The target was UPF0200 protein Memar_1556 from Methanoculleus marisnigri.

Target sequence: MKVIGIVGMPASGKGEASRIARDLGIPVVVMGDAIRERVKEAGLPPTDANFGAIAGKLRADLGMDAIARITIPRIEATGAPVALVDGIRGDYEVATFRDHFPDFTLIGIDSSFTTRYRRLKNRGRSDDSLTPEELRARDERELGWGLGRALEQADCRVTNEASLEEFAAEIRALLCRLGGREE

Starting nanobody, numbered sequentially rather than by an antibody scheme: QWQLVESGGGLVQAGGSLRLSCTASGFTFSSRDMGWYRQTAGNEREWVAFIETDGSTTYADSVKGRFTISRDNAKNTVYLQMNSLKPEDTAVYYCATPRWLRGGVRLYWGQGTPVTVSS

Modelled complex:
């Protein structure tokens, strides 16, 4: 099967890419769903703190690629010729997916801090408390997981700096080409 | 070794209040998140309220605004203050704590304390 991975800094447009994949009929496997299921199975409340605690425990006990290893069976269970994996956070996870799936393509989404912050502020609306420092803290945390090295390993890159319509059009075209959906 | 003992259950009239207590032993209480759960007849246990070591609290939608979880680390005790009780709150109430294992987590349970809310 072909597996398409998506990586990008927080608020870079990964969610839009996943939405477009779903619109094209490509199954989307979200890595965080494996964590949410483990939280539910444990009987813990579905809070960000508990999701983070379980994710952190898995990585500490089983390795930085633990969540990728847990996600592989979920990708295979789609039974589809093409699937997209959302939520890749580090180079260790990319390496595990490349080792397991011979036909793995990593898409990197590039978007500057200024663009990501502006878009969060504009969509955050009335109660938006997000500061530049908070977004920088999120960036630093994810870079600590190896996100920067994962982005460096992207097979394809799409820049999200112009309009969201242009970004969506580029992502759609790329996913159609990678998924073999051309007529 | 680990022990969780709930108390304070009983029969209460709808609209009334009840305070449950759960006393812990056998582990460092102040370093553990604590939760209250309940089980109605024929159903799985459901989460009700959760309190983290830093005091952060989270509640199930069905009890928000009516129930309050709190902890007293000096007494190794977690509390559930239940106000504005409804017949639907009738259940066996359990306290629990996460027990972190290699590669995962399981809840460690108390014995439960029954609560009946009459109309």

Every structure and outcome here is a computed prediction, with no binding measurement behind it.

The first variant, F50V+E52M+L107E, ranked far worse than the starting nanobody, which remained the reference, meaning the best design so far. Binder F50 had rested on target L44 and P45, E52 had grazed target A49, and L107 had covered target A42 and G43. The variant could not be placed reliably. Shrinking a ring and charging a nonpolar contact were both plausible causes.

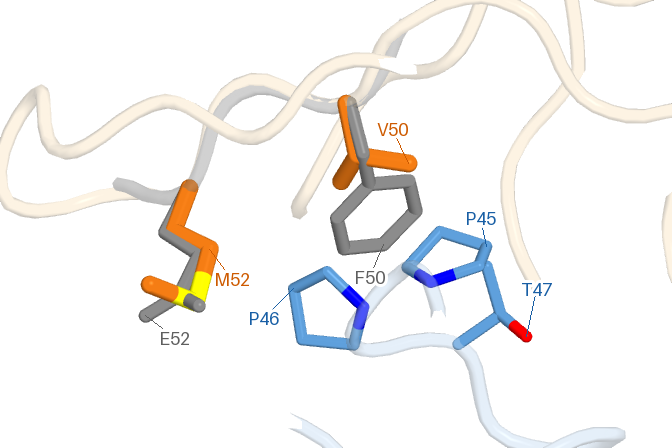
F50V and E52M near target P45, P46 and T47, with the old binder overlaid on the new pose, old side chains gray, new ones orange and target residues blue. Dashes in these pictures mark polar contacts in a single prediction; the text counts only contacts that most of the models share.

R32Y+L101Y+R106T ranked better and became the reference. Binder positions 32 in CDR1 and 106 in CDR3 made no lasting target contact before or after, while Y101, like the leucine, only brushed target K57 and D61. The contacts did not explain the gain.

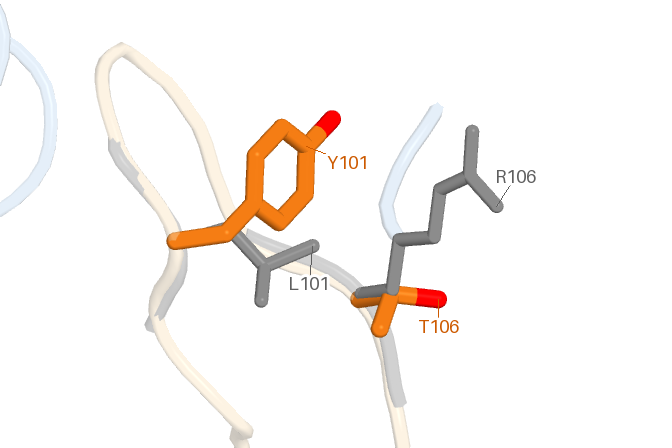
L101Y and R106T, with no target residue close enough to draw.

W100F+Y101L scored below the reference. In CDR3, the smaller F100 still lay against the target helix at A53, I54 and K57, and position 101 stayed peripheral. Added contacts, including binder W47 with target P46, did not compensate, and this variant alone could not separate the two changes.

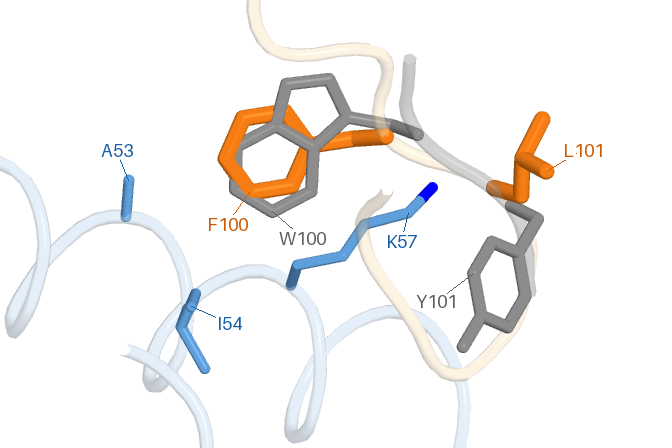
W100F and Y101L beside target A53, I54 and K57.

With S31D, predicted affinity was slightly higher, and the change was kept. Neither serine nor aspartate at this CDR1 position steadily touched the target, so no direct contact accounted for the small gain.

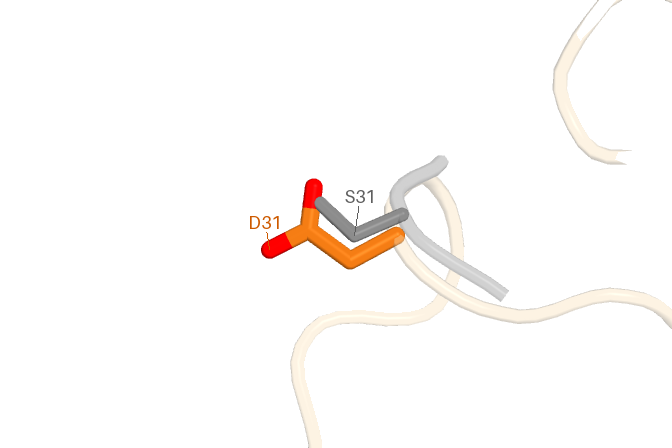
S31D, with no target residue within drawing range.

D33N+R102A+G104E ranked far lower and gave no dependable binding geometry. Binder R102 had leaned on target D61 and hydrogen-bonded to its backbone, whereas D33 and G104 had only skimmed target N50 and K57, respectively. Losing the long arginine or the flexible glycine may have unsettled CDR3.

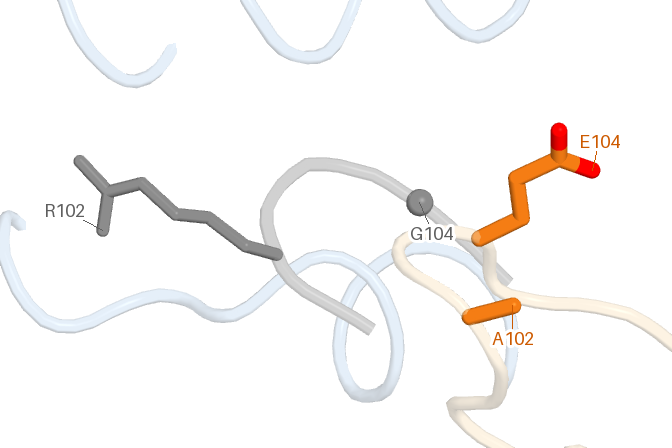
R102A and G104E, with the old binder overlaid on the new pose and no target residue near enough to show.

T58Y+W100F+Y101L scored far below the reference. Binder Y58 in CDR2 kept the threonine's contact with target T47, but F100 held target A53 and K57 without reaching I54. Binder K64 also approached target R125, bringing positive charges together. Since W100F+Y101L had cost less before S31D was adopted, the bulky tyrosine may have added to the damage.

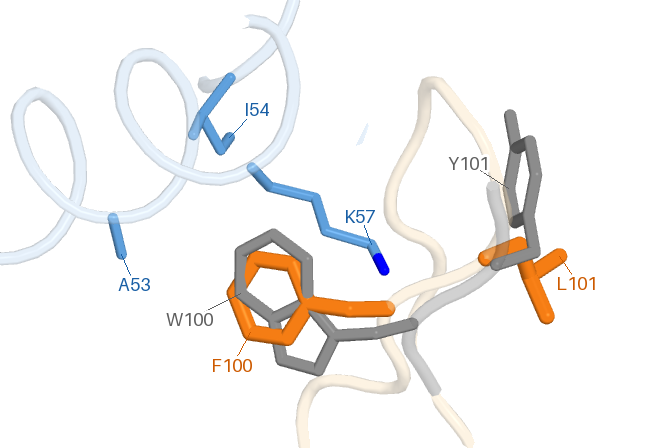
W100F and Y101L with target A53, I54 and K57.

Y101L alone ranked worse. Either side chain only grazed target K57 and D61, and binder R102 even gained a salt bridge to target D61, so the contacts left the loss unexplained. Still, this reversal isolated a preference for tyrosine over leucine, suggesting that position 101 had contributed to the earlier results.

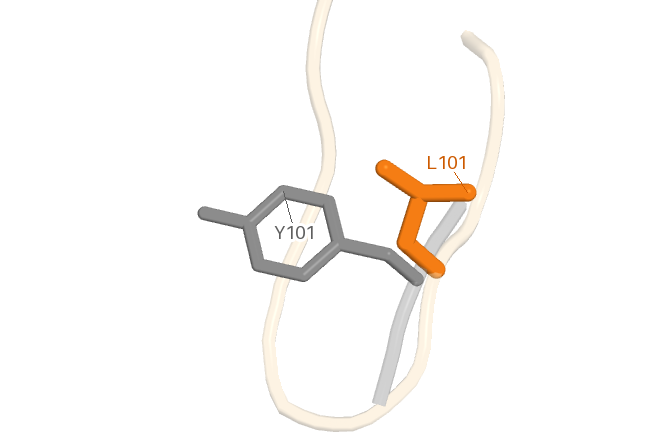
Y101L, with no target residue close enough to draw.

F50W+Y101D+V105M was predicted to be severely damaging. No trustworthy complex emerged to show what became of binder F50 against target L44 and P45, or V105 against target I54. Larger side chains might have crowded these nonpolar contacts, but the favored Y101 was lost too.

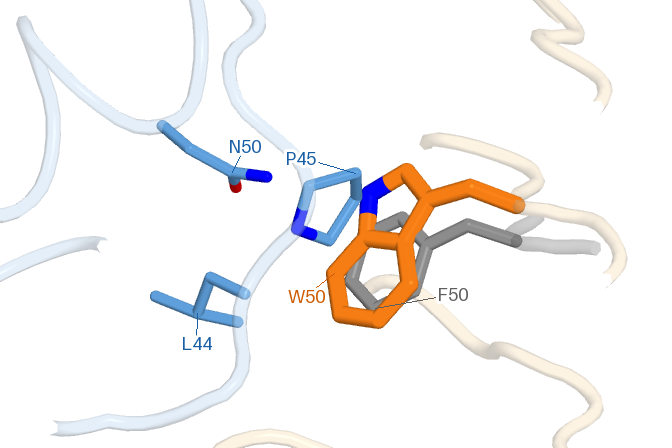
F50W beside target L44, P45 and N50.

For G103H, predicted affinity was much lower. The backbone of this CDR3 glycine had hydrogen-bonded to target D61, whereas histidine merely brushed D61 and K57. Binder R102 also lost its hydrogen bond to target D61, and W100 its contact with target K57. New backbone bonds from binder Y101 and R102 to target K57 did not make up for this. The loop probably needed glycine's small size or backbone freedom to fit the helix.

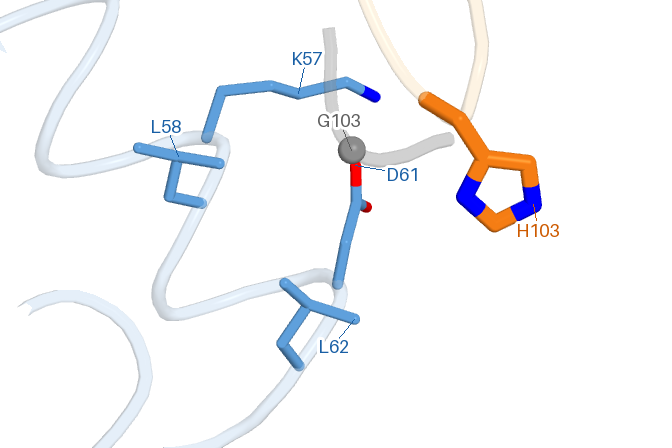
G103H among target K57, L58, D61 and L62.

W100V+Y101W ranked far worse, with no convincing placement on the target. Binder W100 had spanned target A53, I54 and K57, a surface that valine was probably too small to cover. A tryptophan one position along did not rescue the variant.

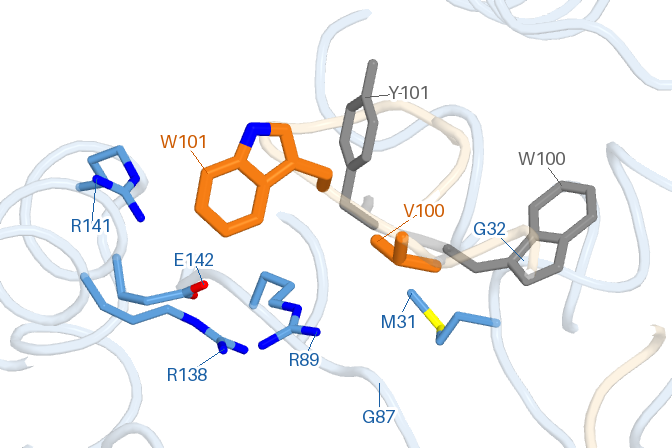
W100V and Y101W, with the old binder overlaid on the new pose, near target M31, G32, G87, R89, R138, R141 and E142.

T58S was predicted to be tolerated, ranking about level with the reference, and was not adopted. Without threonine's methyl group, the binder residue only skimmed target T47, while V105 gained contact with target L44. Close packing at position 58 therefore seemed dispensable.

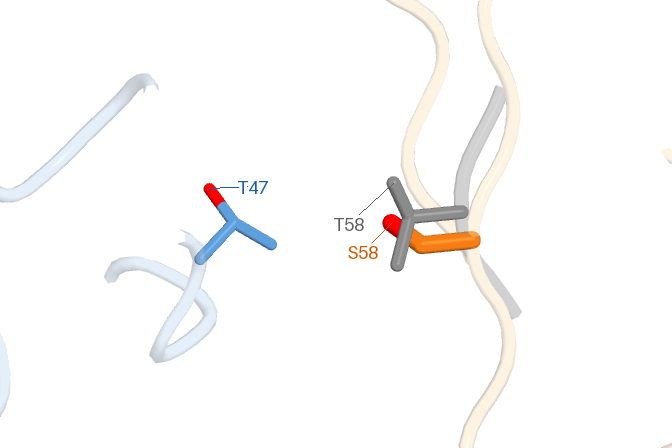
T58S next to target T47.

F50H scored about the same as the reference, which stayed in place. Histidine kept contact with target P45 but not L44, which also lost binder P98 and gained binder V105. A flat ring against the proline, even a more polar one, apparently sufficed.

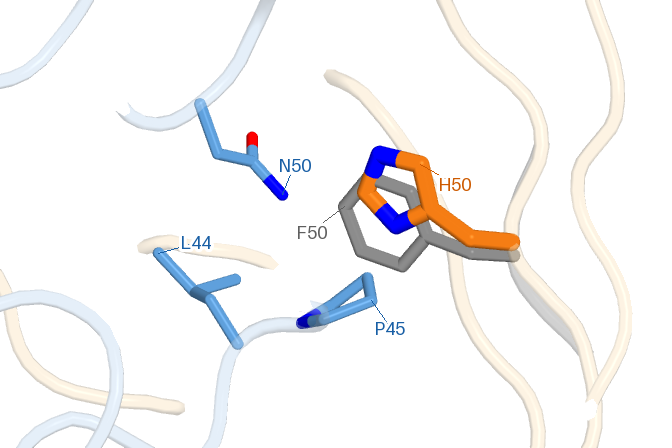
F50H with target L44, P45 and N50.

G104D ranked much lower. The glycine had scarcely touched target K57, while the aspartate formed a salt bridge with target R38, which also hydrogen-bonded to the backbone of binder G103. Meanwhile, binder R102 lost both its packing and its hydrogen bond at target D61. The new charge pair may have drawn CDR3 out of a better arrangement, or the loop may simply have needed glycine here.

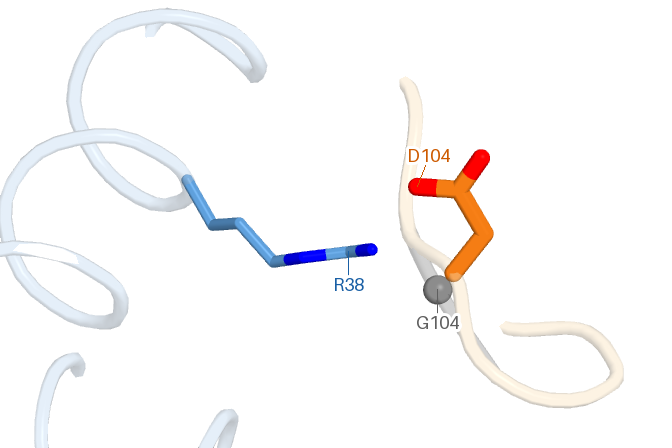
G104D beside target R38.

F50Y+E52F was predicted to be advantageous and became the reference. In CDR2, Y50 preserved the ring contact with target L44 and P45. Where binder E52 had only grazed target A49, F52 settled against target T47, A49 and N50. Binder T58 also reached target P45, although P98 left target L44. Covering this small, uncharged patch with a ring instead of a carboxylate plausibly helped, but neither change was tested alone.

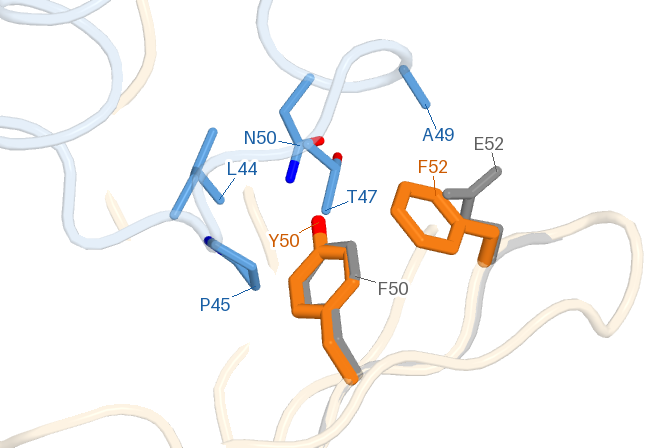
F50Y and E52F with target L44, P45, T47, A49 and N50.

Y50L scored far below the new reference. With the tyrosine gone from target L44 and P45, the binder had no reliable placement. Leucine is hydrophobic but branched, and histidine had been tolerated earlier, so ring shape seemed to matter more than hydrophobicity. Aromatic faces often stack well on proline.

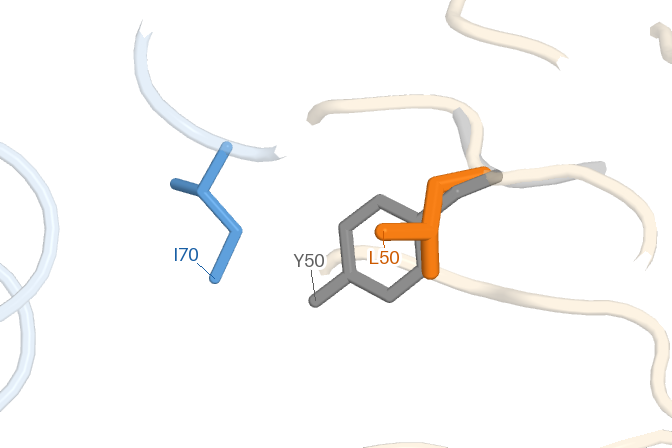
Y50L near target I70, with the old binder overlaid on the new pose.

G104Y+L107V ranked far worse and left the binding geometry uncertain. Binder G104 had lain at the edge of target K57, and L107 against target G43. Shortening the leucine may have mattered, though the result for G104D made the lost glycine a natural suspect.

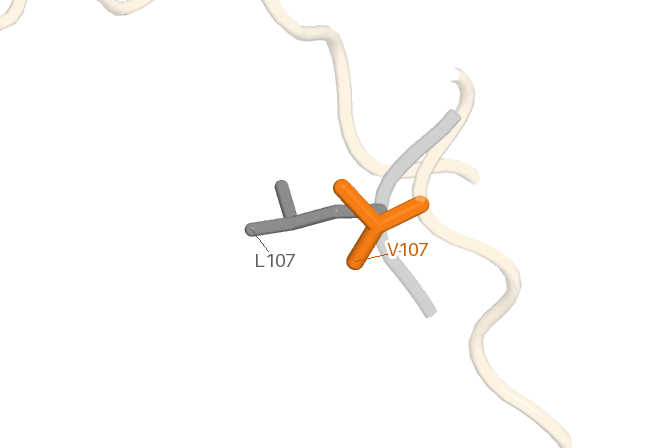
L107V, with the old binder overlaid on the new pose and no target residue within drawing range.

With Y50F+W100L+Y101L, predicted affinity was far lower, and no credible complex was obtained. Phenylalanine had already served at binder position 50, so suspicion fell on CDR3. There, leucines replaced both the favored Y101 and the broad ring that had covered target A53, I54 and K57.

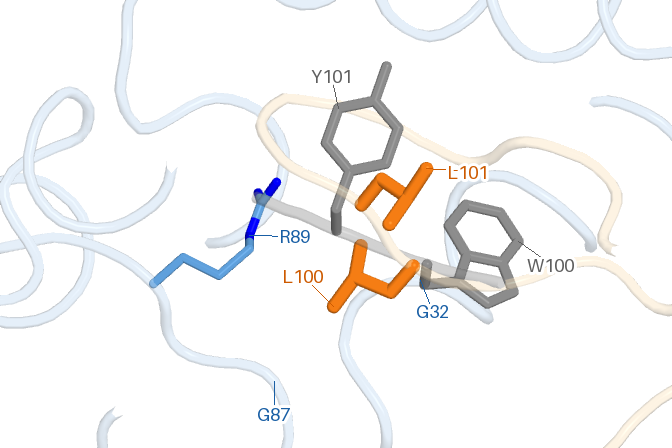
W100L and Y101L near target G32, G87 and R89, with the old binder overlaid on the new pose.

T58L+R102H+G104K was predicted to be highly damaging, and its contacts could not be assigned with confidence. Binder T58 had touched target P45 and T47, R102 had held target D61, and G104 had lain near target K57. Disruption of the CDR3 turn would fit the earlier variants, although no single change could be blamed.

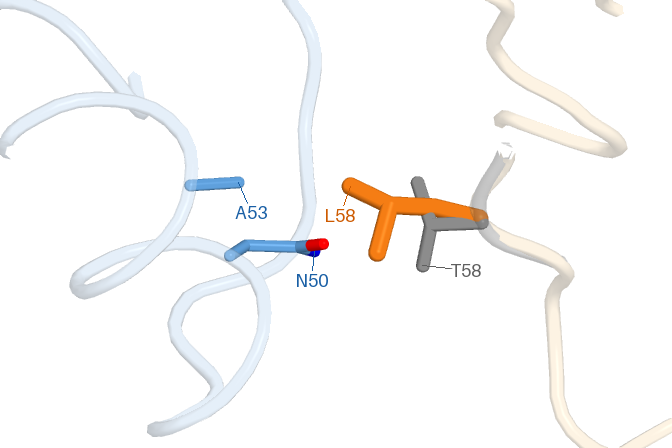
T58L near target N50 and A53, with the old binder overlaid on the new pose.

Y50F+F52D+T53I ranked lower than the reference. Binder F50 still met target L44 and P45, and binder position 53 had no steady contact in either form. D52, however, gave up the phenylalanine's hold on target T47, A49 and N50, while binder T58 left target P45 and T47. This supported a role for the ring at 52 without isolating it.

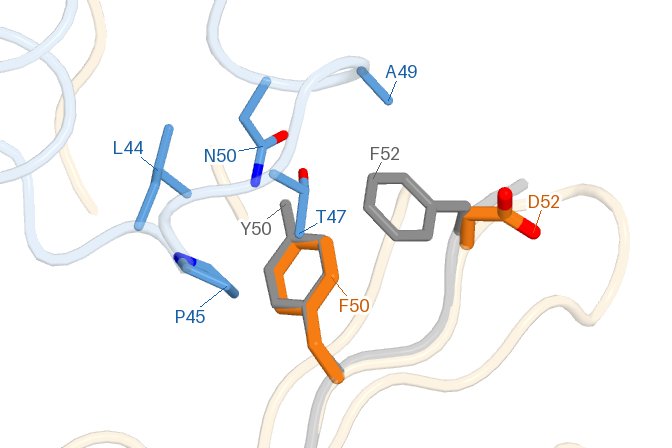
Y50F and F52D with target L44, P45, T47, A49 and N50.

The best design overall carried S31D+R32Y+F50Y+E52F+L101Y+R106T. It ranked far better than the start, and its interface was predicted with moderate confidence.

Final sequence: QWQLVESGGGLVQAGGSLRLSCTASGFTFSDYDMGWYRQTAGNEREWVAYIFTDGSTTYADSVKGRFTISRDNAKNTVYLQMNSLKPEDTAVYYCATPRWYRGGVTLYWGQGTPVTVSS

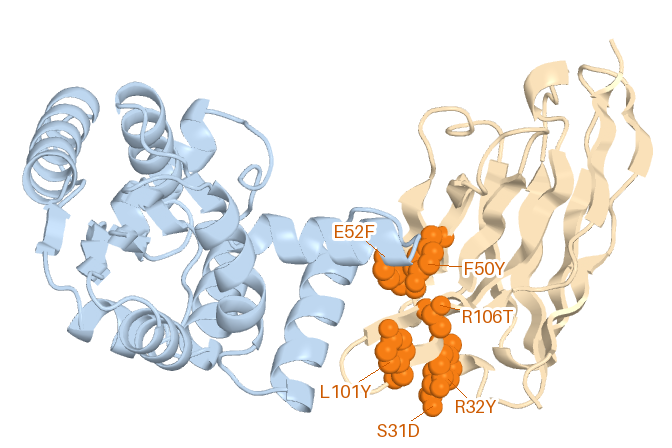
The whole final complex, with the target pale blue, the binder pale orange and side chains that differ from the start as orange spheres.

The predictions favored a binder that covered both the target's G43–T47 loop and the helix after it. On the loop, framework Y37 hydrogen-bonded to the backbone of target G43, which binder L107 also touched, and framework W47 lay on target P45 and P46; neither framework residue was varied. Binder position 50 suited a medium-sized aromatic ring, and the best design paired tyrosine there with phenylalanine at 52. Threonine or serine served at 58. Along the helix, the predictions favored binder W100 against target A53, I54 and K57, with V105 beside it and R102 and G103 hydrogen-bonded to target D61. Tyrosine was preferred to leucine at binder position 101 despite little contact.

The clearest changes to avoid in the binder were leucine at 50 and replacement of G103 or G104, even when a salt bridge was gained. Smaller residues at 100, replacements of R102 or L107, and bulkier residues at 58 also fared poorly, but were only tried alongside other changes.